The binder covered an exposed, aromatic-rich face of the β-sheet of a bacterial cold shock protein, together with the charged loops around it. Proteins of this family use that face to hold single-stranded nucleic acids.

Target sequence: MKQGTVKWFNADKGYGFITTEDGDVFVHFSAINKEGFKTLEEGEKVTLDVEDGDRGPQAANVTPA

Starting minibinder, 82 residues: QSLEEEAFRFMEALENGEGYSRHELREALRMIRLYKRLFRAEIRRLRRRGDESSREYATALRYMIDMLDEAERKVRRALREQ

Computed backbone of the complex, before any changes:
């Protein structure tokens, strides 16, 4: 579990990036742990898990901090 | 609706469905390949712009293609098992 800050999130496309101490991490809205509309705001503080993939790290269990 | 949201909803519907015919699986494969072609074209356009924002969007589309690659592998497996 890591802490991060939302760098940007495009609600229309459903993805963005979260800045962590280890670099920027891709986030798709399906990884967002919120009820209702799954979106993030620039600068929002979150906790997340980082999963390794073929193209690099991606966010999982993204939760408001 | 963005092409990204459309592709994701397609993949989600495909994952949640059951009992697809060979015809439906072949059509799903065709659609997956179409989305990948469209995303690859957009990545090329974004890379030609060269600014940081365009590069980040191009990176995000590579992750979308990875999701489509996984969906393709599942459809191909299902076709082999019929």
């Amino acid at each position: 579990m890591k802490q991060g800050t939302v760098k940007w999130f495009n609600a229309d496309k459903g993805y963005g990036f979260i800045t962590t101490e280890d670099g920027d991490v891709f986030v798709h809205f399906s990884a967002i742990n919120k009820e209702g509309f799954k979106t993030l705001e620039e600068g929002e503080k979150v906790t997340l898990d980082v999963e390794d993939g073929d193209r690099g790290p991606q966010a999982a269990n993204v939760t408001p901090a | 609706q963005s092409l990204e949201e459309e592709a994701f909803r397609f993949m989600e519907a495909l994952e949640n469905g059951e009992g697809y015919s060979r015809h439906e699986l072949r059509e799903a494969l065709r659609m997956i390949r179409l989305y990948k072609r469209l995303f690859r074209a957009e990545i090329r356009r974004l890379r030609r712009r060269g600014d940081e924002s365009s590069r980040e969007y191009a990176t995000a589309l590579r992750y979308m293609i990875d999701m489509l690659d996984e969906a393709e592998r599942k459809v191909r497996r299902a076709l082999r098992e019929q």

Nothing was measured at the bench: both the structures and the effects on binding are computed predictions.

The binder's helix 3 lay across target W8, Y15, F17 and F26 and reached the loop carrying target R55. Its N-terminus and helix 1 met target D12, K13, Y15 and H28 to S30. Each design was built on, and compared with, the best one so far, called the reference. Below, target residues are marked as such, and all others are the binder's.

## Design 1: E56I

E56I was predicted to impair binding severely. The glutamate, on helix 3, had formed a salt bridge with target K7 and a hydrogen bond to target W8 while resting against target F17. Isoleucine can make neither polar interaction, which may be why the binder could no longer be placed reliably.

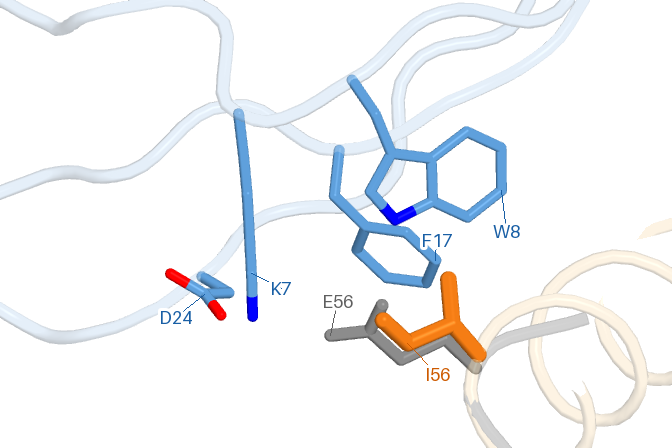
E56I overlaid on the reference pose, with the old side chain gray, the new one orange and target K7, W8, F17 and D24 blue. Dashes in these pictures mark polar contacts in a single prediction; the text goes by what most predictions agree on, which may be fewer bonds.

## Design 2: Y63M

Y63M came out far behind in the prediction. The tyrosine had lain against target F26, R55 and Q58 and hydrogen-bonded to the backbone of target R55 and P57. Methionine gave no trustworthy complex, suggesting that a flexible chain could not stand in for the flat ring.

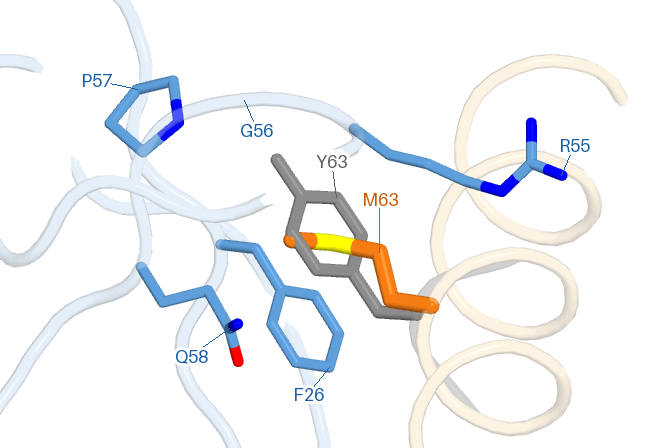
Y63M beside target F26 and R55 to Q58.

## Design 3: S2L

With S2L, the design was expected to be a much weaker binder. The serine had touched target D12 and K13 and hydrogen-bonded to the backbone of the former. Leucine made no lasting contact, and the hydrogen bond from E4 to target Y15 disappeared too. A small polar residue probably helped pin down this end of helix 1.

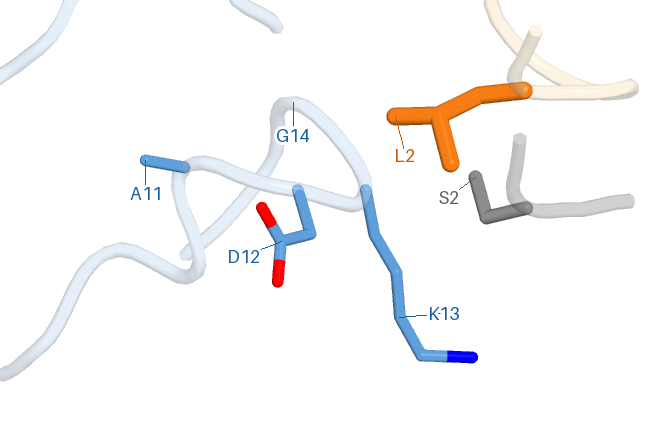
S2L beside target A11 to G14.

## Design 4: R62G

R62G was predicted to improve binding and became the reference. The arginine had leaned on target R55, bringing like charges together. Glycine kept the backbone hydrogen bond to that residue without the side chain. Relief of repulsion is the likely explanation, apparently outweighing glycine's usual cost in a helix.

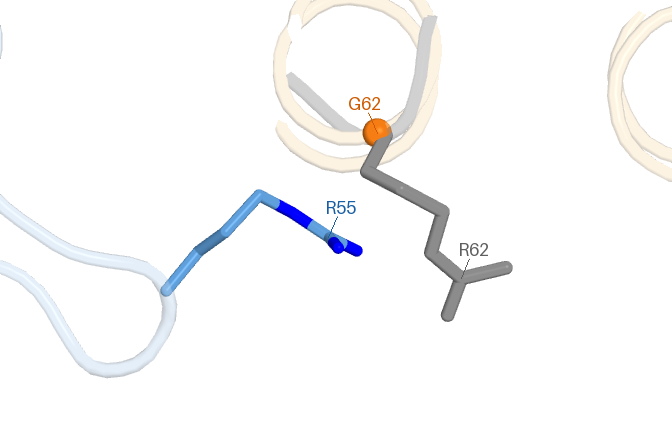
R62G beside target R55.

## Design 5: Y63F

Y63F was predicted to be neutral and was not kept. Phenylalanine still sat against target F26, R55, G56 and Q58, but lost the contact and backbone hydrogen bond with target P57. The ring thus seemed to matter more than its hydroxyl.

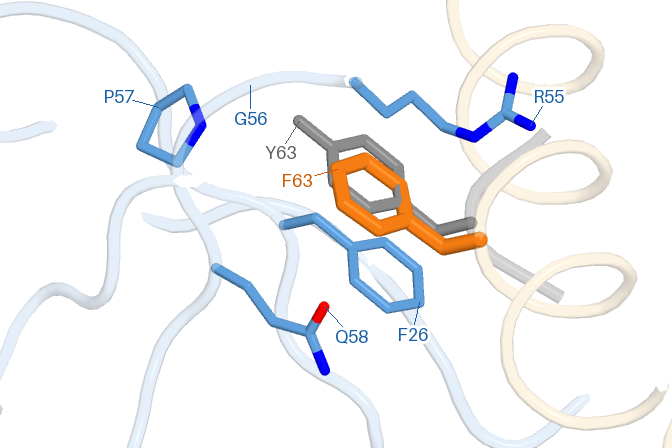
Y63F with target F26 and R55 to Q58.

## Design 6: E5R, Y63F and E72R

Together, E5R, Y63F and E72R came out ahead in the prediction, and all three joined G62 in the new reference. E5 had only grazed target D12 and K13, whereas arginine hydrogen-bonded to the backbone of target A11 and lay along target K13 and F29. F63 behaved as in design 5, and position 72 had no stable contact before or after. R5 is the most plausible source of the gain, but it was not tested alone.

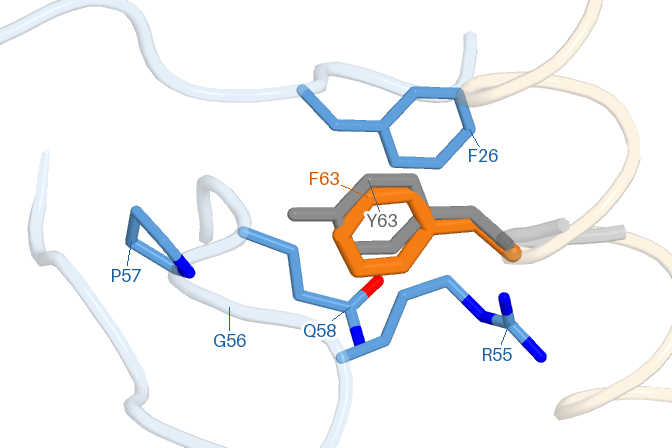
The Y63F substitution of this design, with target F26 and R55 to Q58.

## Design 7: E56S

E56S left predicted binding about the same, so the reference kept its glutamate. Serine preserved the hydrogen bond and contact with target W8 but no longer reached target F17, which A60 now touched. The salt bridges from positions 52 and 56 to target K7 were lost, perhaps offset by removing a negative charge near target D24. Set beside E56I, this suggests that hydrogen bonding to the tryptophan mattered more than charge.

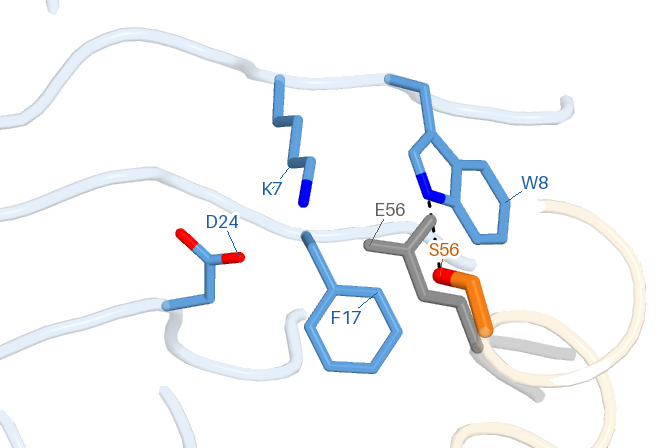
E56S among target K7, W8, F17 and D24.

## Design 8: R5Q, A60F and F63V

The combination of R5Q, A60F and F63V was predicted to be strongly deleterious, and no dependable binding mode emerged. It removed the arginine that reached target A11, added bulk where alanine met target Y15 and F26, and took away the ring at 63. Any of these could have contributed.

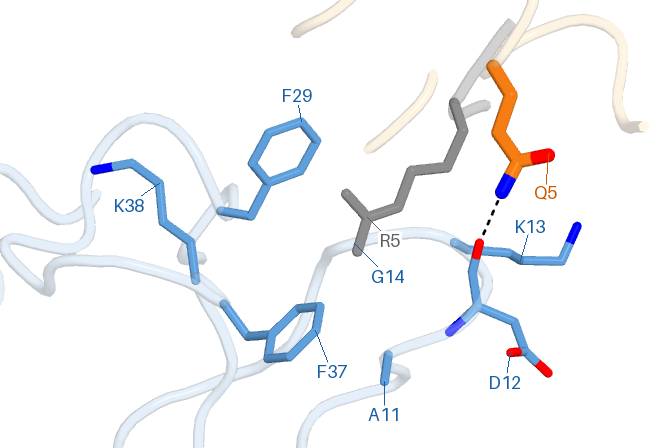
R5Q near target A11 to G14, F29, F37 and K38.

## Design 9: L68F

The L68F design was predicted to bind much worse. Neither side chain at this helix 3 position engaged the target steadily, yet contacts shifted elsewhere: R5 left target K13, E56 left target F17, and E52 lost its salt bridge to target K7. The larger ring may have disturbed the packing of the binder's own helices.

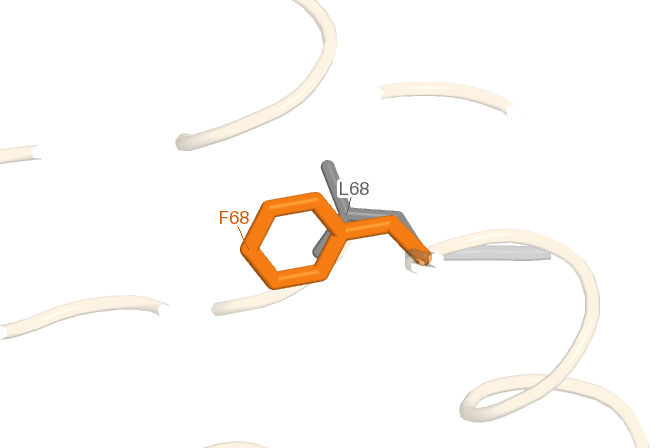
L68F, with no target residue near enough to show.

## Design 10: H23R

H23R made no appreciable difference to the prediction and was not carried forward. The position lies on helix 2, and neither histidine nor arginine made a persistent contact with the target.

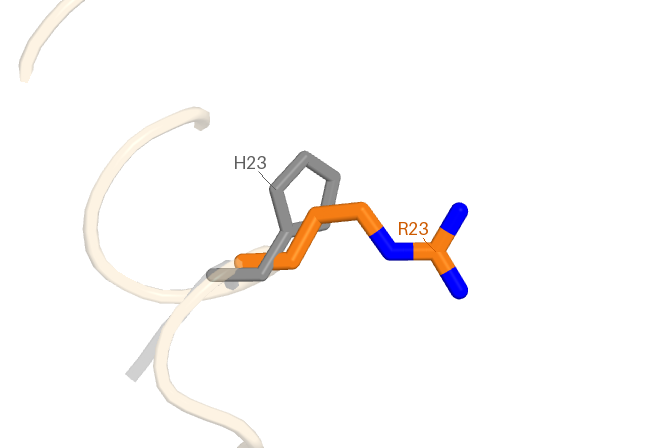
H23R, with no target residue within drawing range.

## Design 11: F8I, T59P and G62N

F8I, T59P and G62N together were predicted to impair binding greatly. Isoleucine kept contact with target H28 and F29 but lost target S30. Proline only brushed target F17, where threonine had rested, and position 62 lost its backbone hydrogen bond to target R55. Proline could also have distorted helix 3, though the effects cannot be separated.

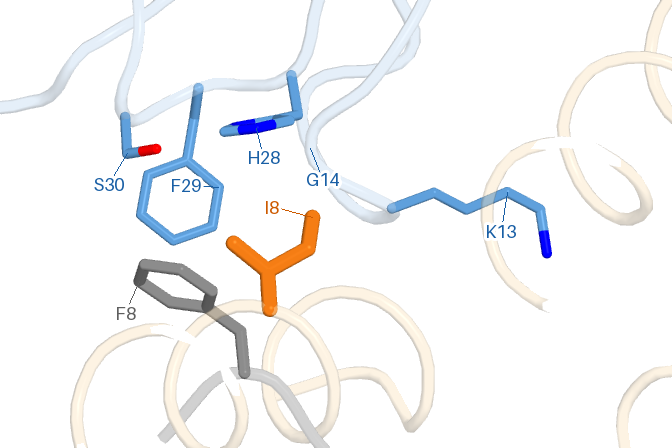
F8I beside target K13, G14 and H28 to S30.

## Design 12: F39Y

F39Y was expected to give a weaker binder. Neither ring, on helix 2, held a contact with the target. Elsewhere, E4 lost its hold on target Y15 and S2 left target K13, while R5 gained a hydrogen bond to the backbone of target K38. These mixed, indirect changes do not clearly explain the result.

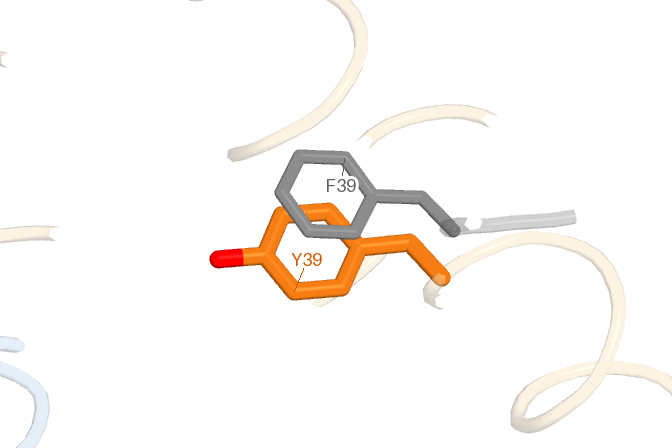
F39Y, with no target residue close enough to appear.

## Design 13: F8H, Y57R and F63T

With F8H, Y57R and F63T, the design fell far behind in the prediction and had no reliable placement. The original rings had covered much of the site: F8 on target H28 and F29, Y57 on target W8 and Y15, and F63 on target F26. Making all three more polar probably sacrificed too much hydrophobic contact.

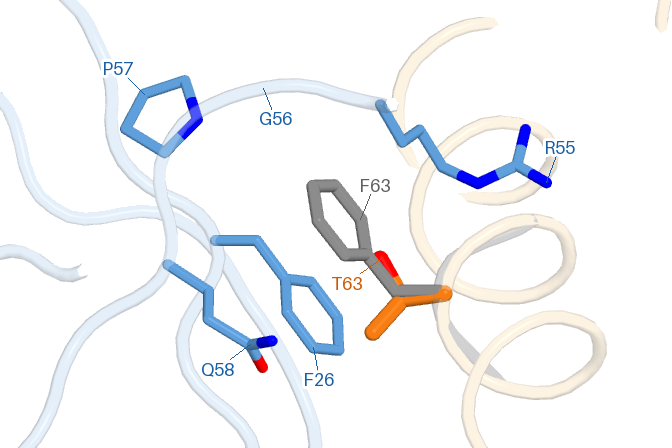
F63T overlaid on the reference pose, with target F26 and R55 to Q58.

## Design 14: R5W, F8V and E56F

The design carrying R5W, F8V and E56F was predicted to bind far worse. Its complex was too uncertain to read new contacts from. It replaced the side chains that had hydrogen-bonded to target A11 and W8, and shrank the one covering target H28 to S30. E56F recalls E56I, but cannot be blamed alone.

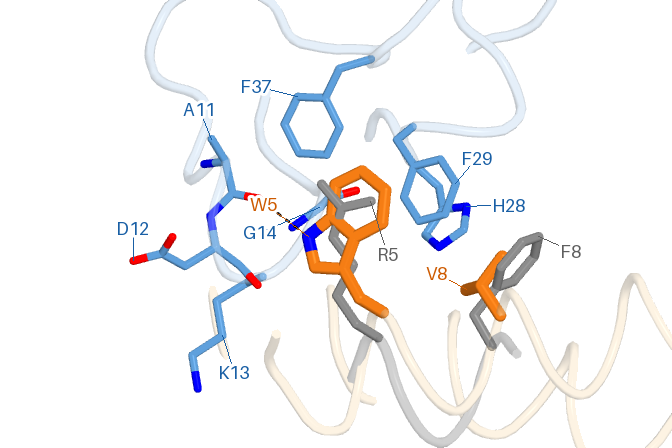
R5W and F8V near target A11 to G14, H28, F29 and F37.

## Design 15: Y57W

Y57W was predicted to be highly deleterious. Tryptophan still lay against target W8 and Y15, but lost tyrosine's hydrogen bond to target N10 and its contact with target K13. E4 also parted from target Y15. Aromatic character alone seemed insufficient here, with tyrosine's size or hydroxyl probably giving the better fit.

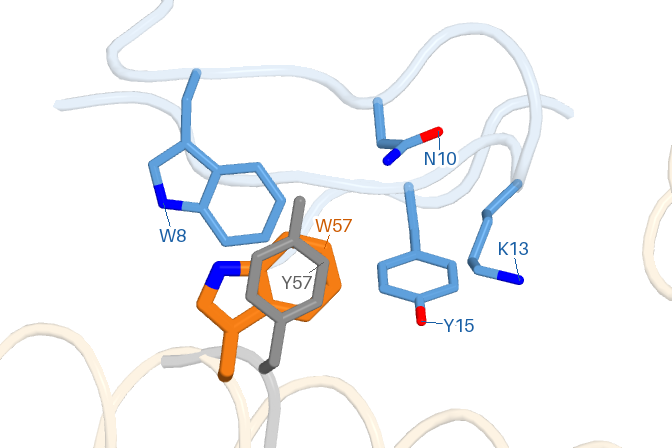
Y57W among target W8, N10, K13 and Y15.

## Design 16: E52Q, A60I and F63M

Combining E52Q, A60I and F63M was expected to make a much weaker binder, and no convincing complex was found. The substitutions removed a charge paired with target K7, put a branched side chain where alanine met target Y15 and F26, and replaced the ring at 63. Methionine there had already fared badly in design 2, so little can be concluded about the other two.

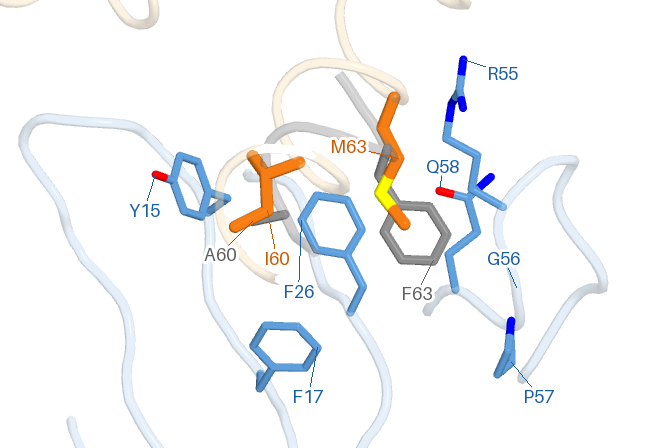
F63M and A60I with target Y15, F17, F26 and R55 to Q58.

## Design 17: A60W

A60W was predicted to impair binding drastically, leaving the binder's position unresolved. Alanine's methyl group had fitted directly against target Y15 and F26. An indole probably had no room there and kept helix 3 from settling on the sheet.

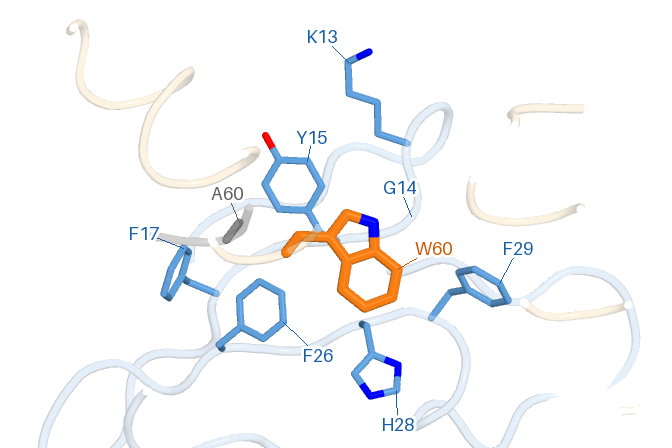
A60W with nearby target residues, including Y15, F17, F26 and H28.

## Design 18: F63Y

The reversal F63Y came out level in the prediction, and the reference retained phenylalanine. Tyrosine recovered the contact and backbone hydrogen bond with target P57 to no evident benefit, in agreement with design 5.

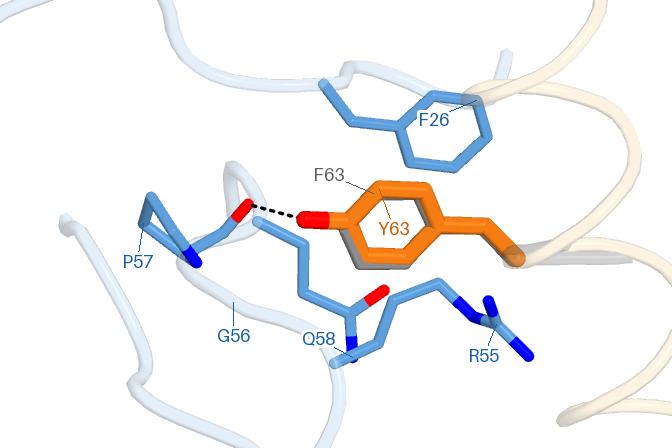
F63Y beside target F26 and R55 to Q58.

## Design 19: E4D, F8G and Y57E

With E4D, F8G and Y57E, the design was predicted to bind much worse. Aspartate kept the hydrogen bond to target Y15 but lost the salt bridge to target K13, and glycine scarcely reached target H28 and F29. E57 paired with target K13 and hydrogen-bonded to target Y15, but gave up target W8 and N10. The new polar contacts apparently could not make up for the combined losses.

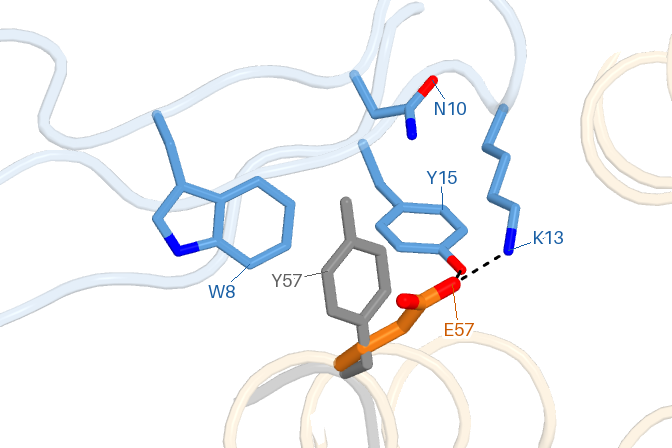
Y57E with target W8, N10, K13 and Y15.

## The resulting binder

The best overall was design 6, carrying E5R, R62G, Y63F and E72R. It was predicted to bind far better than the starting design, and its confidently modelled interface also included a salt bridge from D66 to target R55.

Final sequence: QSLEREAFRFMEALENGEGYSRHELREALRMIRLYKRLFRAEIRRLRRRGDESSREYATALGFMIDMLDEARRKVRRALREQ

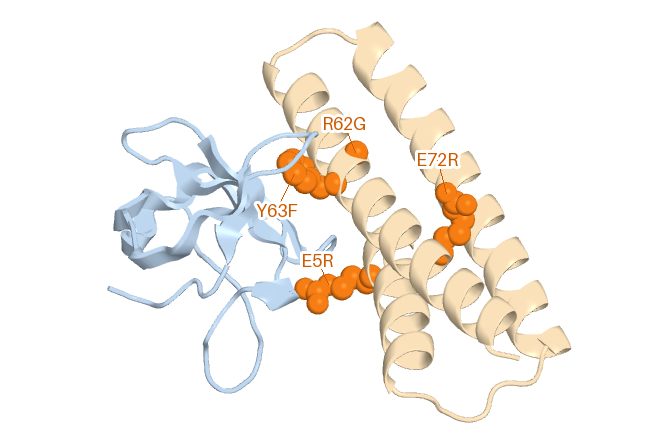
The final complex, with the target pale blue, the binder pale orange and the side chains that differ from the start as orange spheres.

## What this target wants

The predictions favored a helix lying close against the target's aromatic face. That meant a small residue, alanine, at 60 over target Y15 and F26, tyrosine at 57 beside target W8 and N10, and either phenylalanine or tyrosine at 63. F8 covered target H28 to S30 and looked worth keeping, although it was changed only in combinations.

Around the rim, they favored polar partners: serine at 2 for the backbone of target D12, and glutamate or serine at 56 to hydrogen-bond with target W8. The best design also placed E4 against target K13 and R5 against the target A11 backbone, though neither contribution was isolated. Beside target R55, glycine at 62 was preferred to positively charged arginine.

They argued against bulk at 60, hydrophobic replacements at 2 or 56, tryptophan at 57 and loss of the ring at 63. Enlarging F39 or L68 was also predicted to weaken binding, so even positions without a steady target contact need care.